# Side-chain swaps in a minibinder against Treponema RecX

The surface considered here is a largely helical patch of the regulatory protein RecX from Treponema, with both nonpolar and charged side chains. The binder is a 76-residue miniprotein with two helices. All structures and binding effects come from computation, not from measurement.

Target sequence: MPPEQIVSGSVFIEEKEDDIINAGLAFAAEKKALEYLSRAEQSRAGLYRKLKAKKFEKTAIDKALDHLESASYLSDMRFARAWLNNRKITHSEGRSKLACELAARGIDKETSAAALDDFFAQNDERDACIKALEKCRRLKKDQNKTFAALLRAGFSYNLIRDVLPAADTEFI

Starting binder sequence: MDKEKKIKILEKILKIIKKLKEERKEMKKELEELEKNPEKYPQNKKKIELLKHALKFGEEILDEILEAYEELKKEL

Folding the sequences together gives this model.
Amino acid sequence: MPPEQIVSGSVFIEEKEDDIINAGLAFAAEKKALEYLSRAEQSRAGLYRKLKAKKFEKTAIDKALDHLESASYLSDMRFARAWLNNRKITHSEGRSKLACELAARGIDKETSAAALDDFFAQNDERDACIKALEKCRRLKKDQNKTFAALLRAGFSYNLIRDVLPAADTEFI
Amino acid sequence: MDKEKKIKILEKILKIIKKLKEERKEMKKELEELEKNPEKYPQNKKKIELLKHALKFGEEILDEILEAYEELKKEL
């Protein structure tokens, strides 16, 4: 299939009009994005959804977000770090669960892994597992339910086994 | 393309130019107010940086649109 005509009189004018309209809309989208970014870090995906909800078109949103990203005012890495630090206040979760939550928020695998490496370098995953275990004991879960709950919270089998006392491993 | 259709396109572009100039004027005023007392609220320093960045972006866009407008007007 041949490519679309590069230039004709009518096509050239319509392409230039569209480019101009999209540029004006991209500026409006960036202005709205500034309101969100001035208050908190944003993921690209989250900011896209907020701008889409304000009825901006995809082309204008992408141009605005590309521009903000190129100047580092929008960063999925900074969002991931901020999100993890805020999440730990109310949750005791392991690596696999946090990775899943970041993916759900549009953070790619490479960025998630880097943010989680930094996060667990400063926040011992073993301590989080111990806190989750203490919650299970306050709720009087048996050992099988405790193990399953810790797995669902994102802790690895080996880590869970390491934090359970030897007496607790004599279940069934 | 007939002259009437070209005139309608130019009118759309002028509306965009006018809106961009108004929004930039509002942003310049907001920036001036924030720079008078940048410590008033904790988010003000970041907002100042973002406004300066957006004003530069808007200037580049406005320059491109004005060049395109003048080229289209010459085709009339």

Each mutant is made from, and compared with, the working design, meaning the best sequence up to that point.

## K12I

Binder Lys12, in the first helix, becomes isoleucine. Its contacts are unknown because the starting design cannot be placed reliably on RecX. With this swap, binding is expected to decrease. The mutant cannot be placed either, so no contact explains the result, and Lys12 stays.

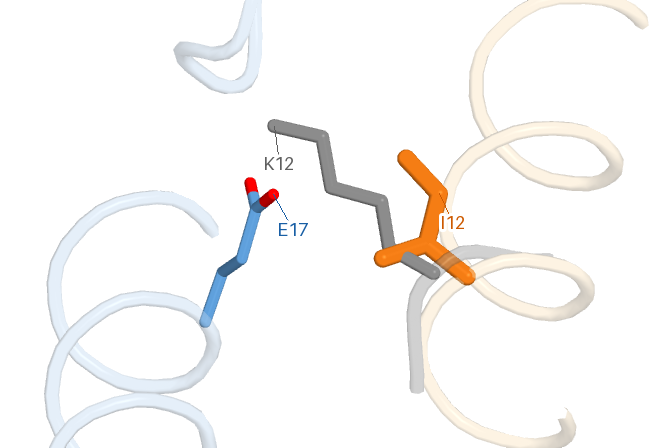
K12I beside target Glu17, with the old side chain gray, the new one orange and the target blue. Here and below, any dashes link polar atoms that lie close in one sampled model; a bond that most other predictions lack is treated as absent in the text.

## L20K/R24K/E26G/K46E

Three swaps fall in the binder's first helix and K46E in its second, all without assignable contacts. All told, the mutant is predicted to bind more weakly and is dropped. Its placement remains uncertain. Losing a leucine or putting glycine in a helix could be costly, but neither is tested alone.

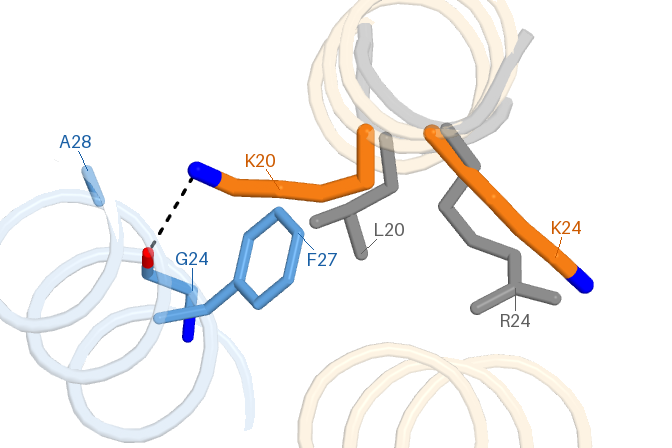
L20K and R24K near target Gly24, Phe27 and Ala28.

## H53Y

Tyrosine replaces binder His53, a second-helix residue with no defined partners. Modelled with the target, this mutant appears to be a stronger binder and becomes the working design.

The complex now has a credible arrangement. Tyr53 lies against target His67, Leu68, Ala71 and Tyr73, and hydrogen-bonds to Ser70 and His67, including the latter's backbone. The larger ring probably anchors the helix by combining nonpolar surface with a polar tip.

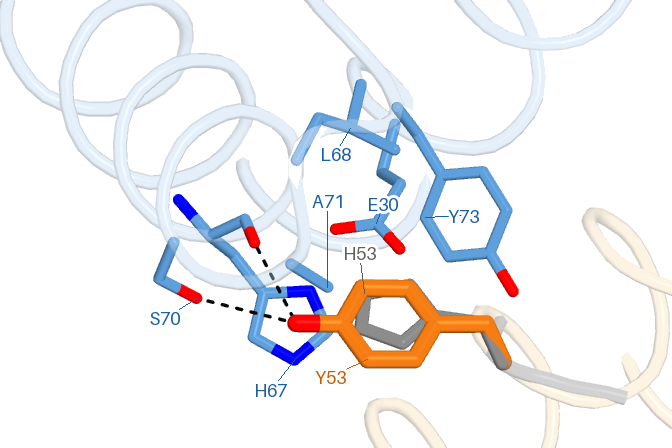
H53Y among target Glu30, His67, Leu68, Ser70, Ala71 and Tyr73.

## F57R

One turn along, binder Phe57 rests against target Phe27, Glu30 and His67, and is swapped for arginine. The mutant's predicted binding outperforms the working design, and the swap is kept.

Arg57 retains those neighbours while adding a salt bridge to Glu30 and a hydrogen bond to His67. Its long stem apparently preserves the packing while its charged end suits the polar groups. Other contacts shift: binder Tyr53 reaches target Leu34, for example, while binder Glu26 loses a salt bridge to target Lys31.

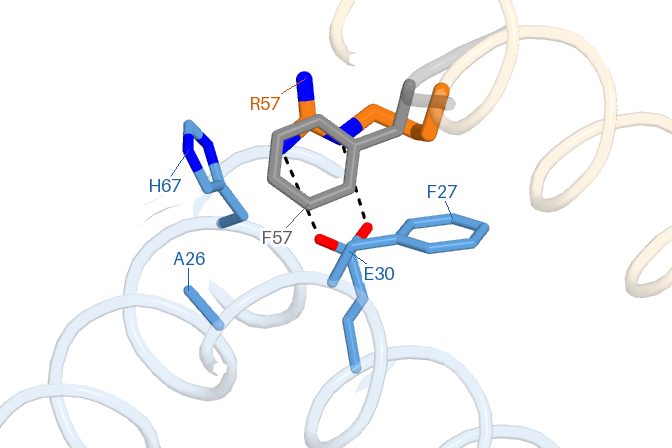
F57R with target Ala26, Phe27, Glu30 and His67.

## I9H

Binder Ile9, which meets target Ile13 and Glu17 from the first helix, becomes histidine. Binding is expected to stay level, so Ile9 remains. His9 keeps both partners and hydrogen-bonds to Glu17, a gain perhaps offset by the cost of removing water from polar groups.

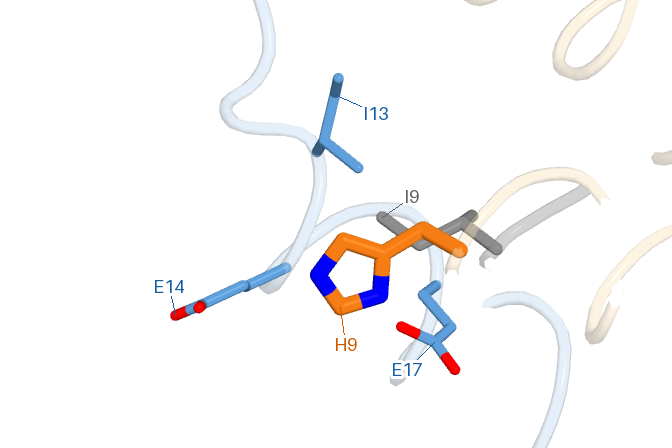
I9H beside target Ile13, Glu14 and Glu17.

## E23L/K46P/E71L/E75M

Binder Glu23 grazes target Phe27 and Lys31. In the binder's second helix, Lys46 brushes target Tyr73, Glu71 skims target Phe12 and Lys16, and Glu75 rests on that same Phe12. Overall, the mutant is predicted to bind far more weakly and is discarded. It has no dependable placement. Proline may disrupt the second helix, although the other swaps could share the blame.

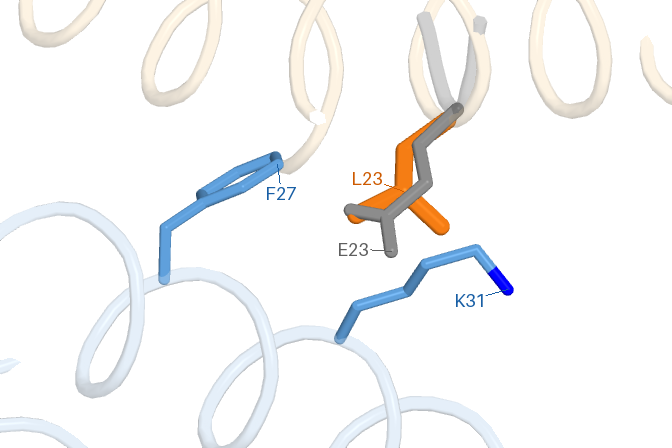
E23L near target Phe27 and Lys31.

## R57V

Valine replaces binder Arg57, the partner of target Phe27, Glu30 and His67. In the modelled complex, this mutant seems a weaker binder, and arginine stays. Val57 still touches Phe27 and His67 but offers neither salt bridge nor hydrogen bond, suggesting again that nonpolar packing alone serves this site less well.

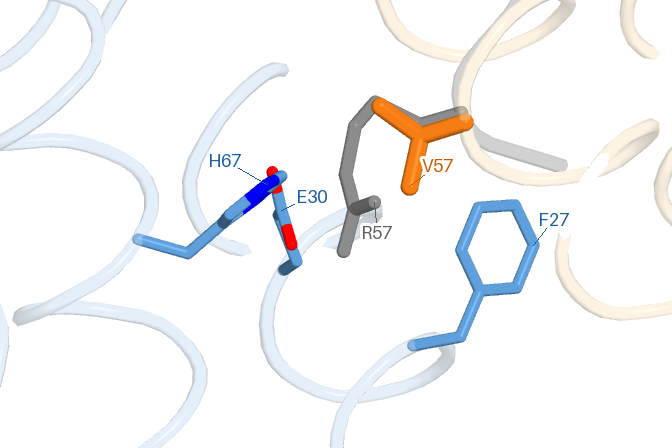
R57V with target Phe27, Glu30 and His67.

## M1P/K12R/K46R/R57N

Before these swaps, the binder's terminal Met1 lies on target Ile13, its Lys12 and Arg57 pair with target Glu17 and Glu30 respectively, and its Lys46 grazes target Tyr73. Computed binding falls far below that of the working design, which is retained. The mutant can no longer be positioned with confidence. Short, neutral asparagine cannot reproduce the Arg57 salt bridge, a plausible cause that is not isolated here.

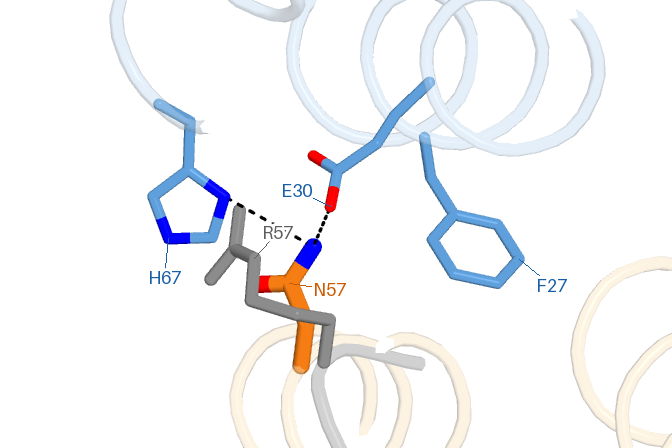
R57N beside target Phe27, Glu30 and His67.

## I16K/Y53H/A68G/E75R

Binder Ile16, Ala68 and Glu75 contact target Ile21, Ile20 and Phe12 respectively, while binder Tyr53 sits against target Leu34, Ala71 and Tyr73. Once all are swapped, binding is expected to decrease, and the mutant is set aside.

His53 keeps target Tyr73 and hydrogen-bonds to His67 but loses Leu34 and Ala71. Binder Lys16 and Gly68 make only glancing contact. Thinner nonpolar packing at several sites probably outweighs the gains elsewhere.

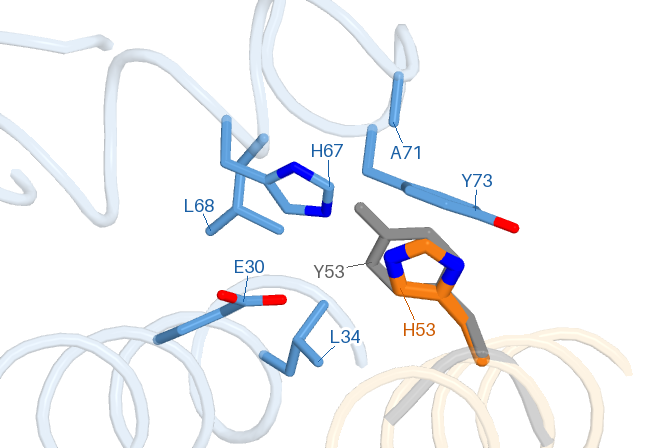
Y53H among target Glu30, Leu34, His67, Leu68, Ala71 and Tyr73.

## Q43M

Binder Gln43, early in the second helix and just within reach of target Ser38, becomes methionine. On balance, the mutant is predicted to bind no differently and is not adopted. Met43 leans on target Arg39, a contact that may be too peripheral to matter.

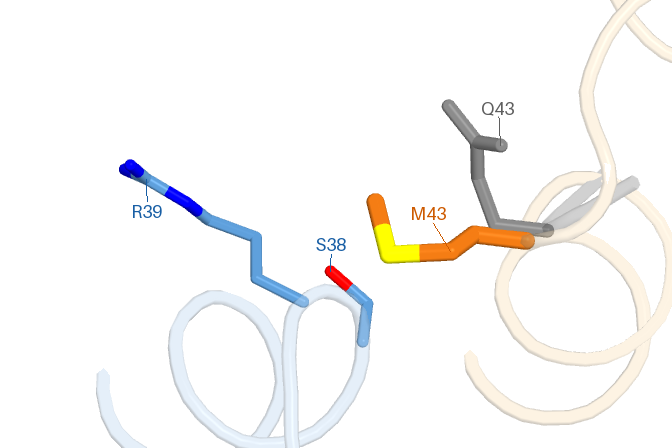
Q43M near target Ser38 and Arg39.

## E23Q

Glutamine removes the charge of binder Glu23, which lightly touches target Phe27 and Lys31. As modelled, the mutant seems no different as a binder, and Glu23 stays. Gln23 only brushes target Phe27 and Ala28, and the lost charge appears to contribute little.

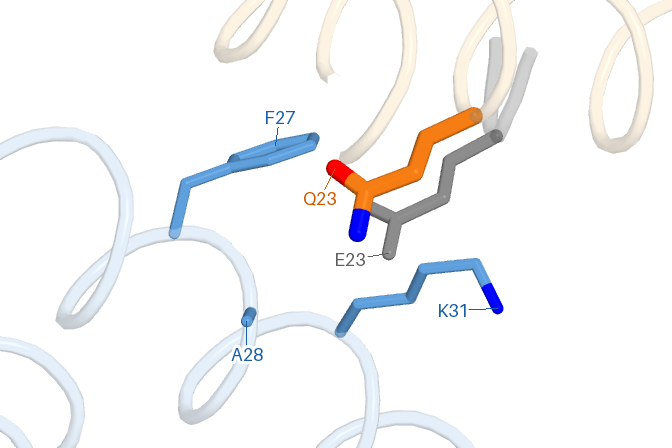
E23Q with target Phe27, Ala28 and Lys31.

## L50V

Binder Leu50, nestled against target Leu34, Leu37, Ser38 and Tyr73, is shortened to valine. Predicted binding parallels the working design, which keeps leucine. Val50 holds only Leu34 and Ser38, but binder Lys46 now also settles on Ser38 and may compensate.

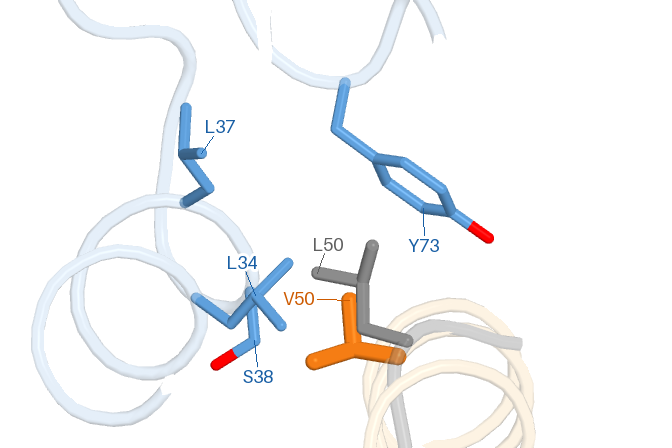
L50V among target Leu34, Leu37, Ser38 and Tyr73.

## G58V

Binder Gly58, in the middle of the second helix, scarcely reaches target Phe27. With valine in its place, binding is expected to increase greatly, and this mutant becomes the working design.

Val58 presses against the Phe27 ring, and binder Tyr53 regains target Leu68. Valine likely fills a gap beside the aromatic side chain, and replacing flexible glycine may also steady the helix.

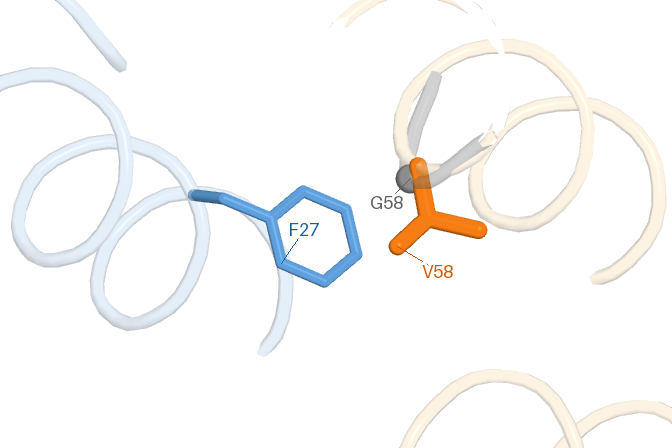
G58V beside target Phe27.

## I16T/E22D/Q43K/I65A

Binder Ile16 and Ile65 meet target Ile20 from different helices, with Ile16 also touching target Ile21. Binder Glu22 and Gln43 have no persistent partners at this stage. Taken together, the swaps are predicted to strengthen binding, and all are carried forward.

The smaller Thr16 and Ala65 still contact Ile20, Lys43 skims target Ser38 and Arg39, and Asp22 stays free. Binder Ile13 and Glu23 gain packing against target Glu17 and Phe27 respectively, and binder Glu26 recovers its salt bridge to target Lys31. Reduced bulk may let the first helix settle better, but no single swap can be credited.

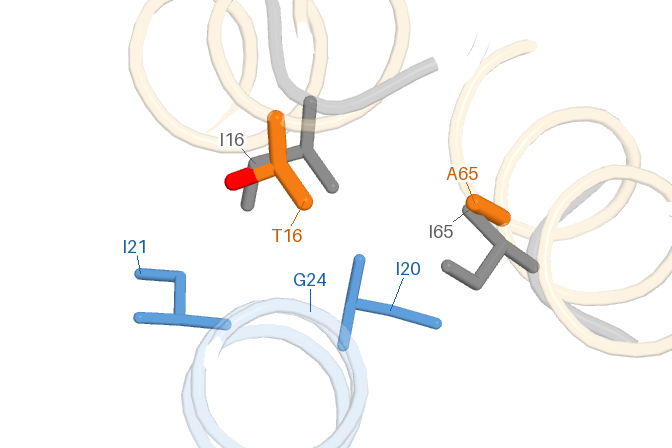
I16T and I65A near target Ile20, Ile21 and Gly24.

## K40Q

Binder Lys40, in the loop between the helices, has no lasting target contact and becomes glutamine. The modelled mutant appears to bind equally well and is not kept. Gln40 is also unengaged, which probably explains the result, although binder Lys43 gains contact with target Arg39.

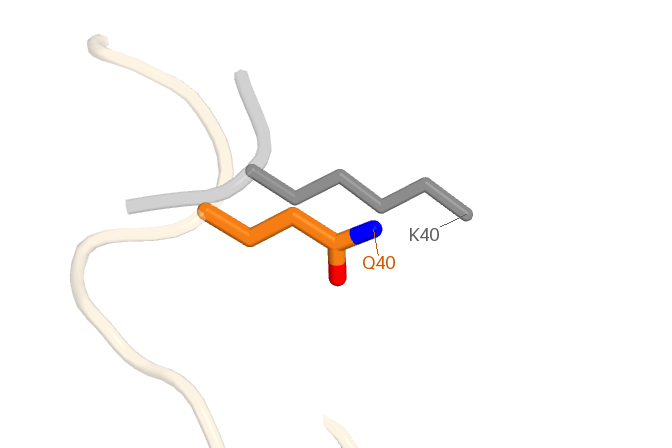
K40Q, with no target residue close enough to draw.

## K29E

This swap reverses the charge of binder Lys29, a first-helix residue off the interface. Computed binding matches the working design, so lysine remains. Glu29 likewise finds no steady partner, suggesting that charge matters little here.

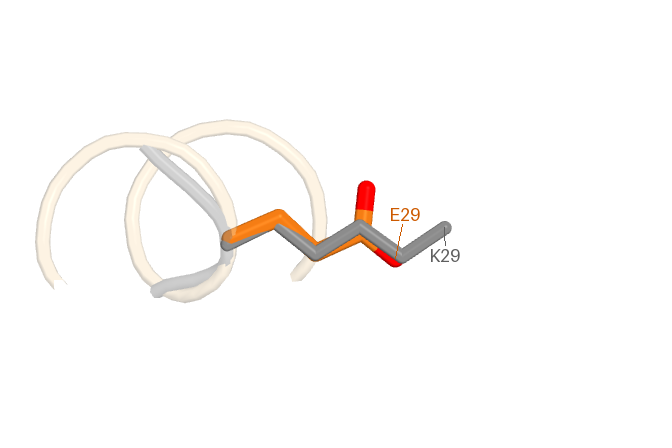
K29E, with no target residue within drawing range.

## E23M/K43Q/Y53F/V58I

Binder Glu23 and Val58 lie against target Phe27, and binder Lys43 grazes target Ser38 and Arg39. Binder Tyr53 now hydrogen-bonds to target Glu30 while contacting Leu34, Leu68, Ala71 and Tyr73. After the swaps, binding is expected to hold level, and the working design stands.

Phe53 preserves the ring's packing without the hydrogen bond, Ile58 stays on Phe27, and Met23 extends to target Ala28 and Lys31. The ring at position 53 may matter more than its hydroxyl, although gains and losses could be cancelling.

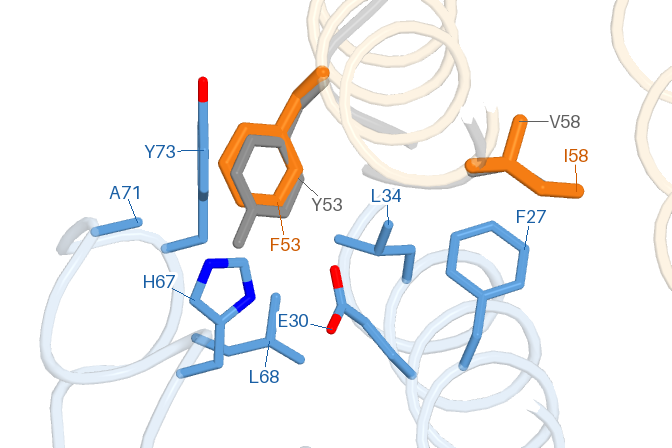
Y53F and V58I with target Phe27, Glu30, Leu34, His67, Leu68, Ala71 and Tyr73.

## K12L

Leucine replaces binder Lys12, which forms a salt bridge with target Glu17 and lies along target Ile21. All told, the mutant is predicted to bind more weakly, and lysine is retained. Leu12 hardly reaches either partner, so both the charge and the length of lysine are probably useful.

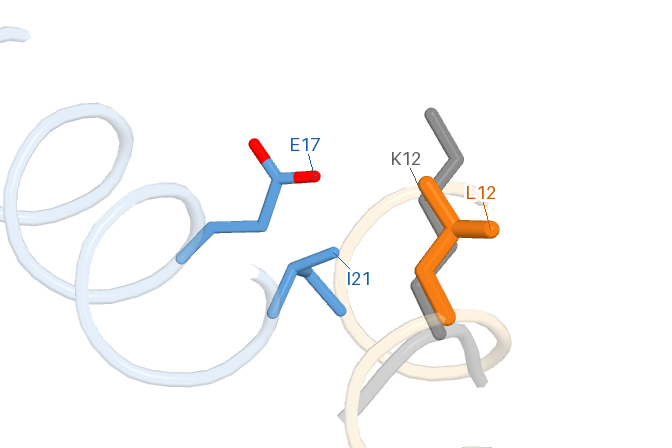
K12L beside target Glu17 and Ile21.

## The design carrying I16T/E22D/Q43K/H53Y/F57R/G58V/I65A

The best design overall has this sequence: MDKEKKIKILEKILKTIKKLKDERKEMKKELEELEKNPEKYPKNKKKIELLKYALKRVEEILDEALEAYEELKKEL

It is predicted to bind far better than the starting design, and its interface is modelled with confidence.

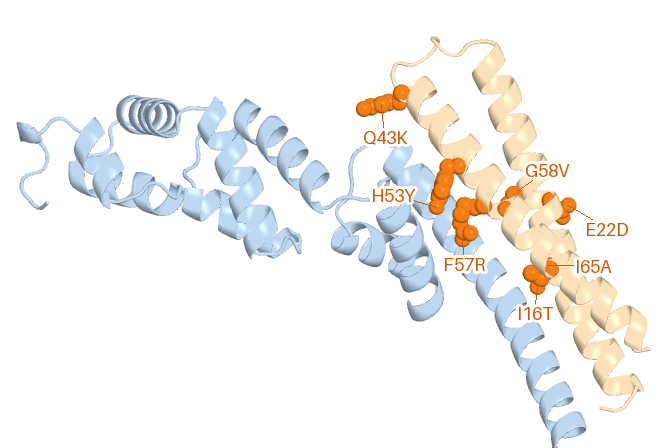
The whole final complex, with the target pale blue, the binder pale orange and side chains that differ from the start as orange spheres.

## What the predictions favor against RecX

The predictions favor an interface centred on binder positions 53, 57 and 58. Position 53 suits a large aromatic ring, tyrosine or possibly phenylalanine, against target Leu34, Leu68, Ala71 and Tyr73. Position 57 suits arginine, which packs against target Phe27 while bonding to Glu30 and His67. Position 58 suits a branched nonpolar side chain such as valine against that same Phe27.

Further along the interface, the models favor lysine at binder position 12, opposite target Glu17, and accommodate smaller side chains at binder positions 16 and 65, around target Ile20. Single swaps at binder positions 9, 23, 29, 40, 43 and 50 leave predicted binding about the same, even when they add a contact.

The predictions argue against histidine at 53, glycine at 58 and purely nonpolar residues at 12 or 57. New prolines or glycines within the helices also look best avoided, though that evidence comes only from combined swaps.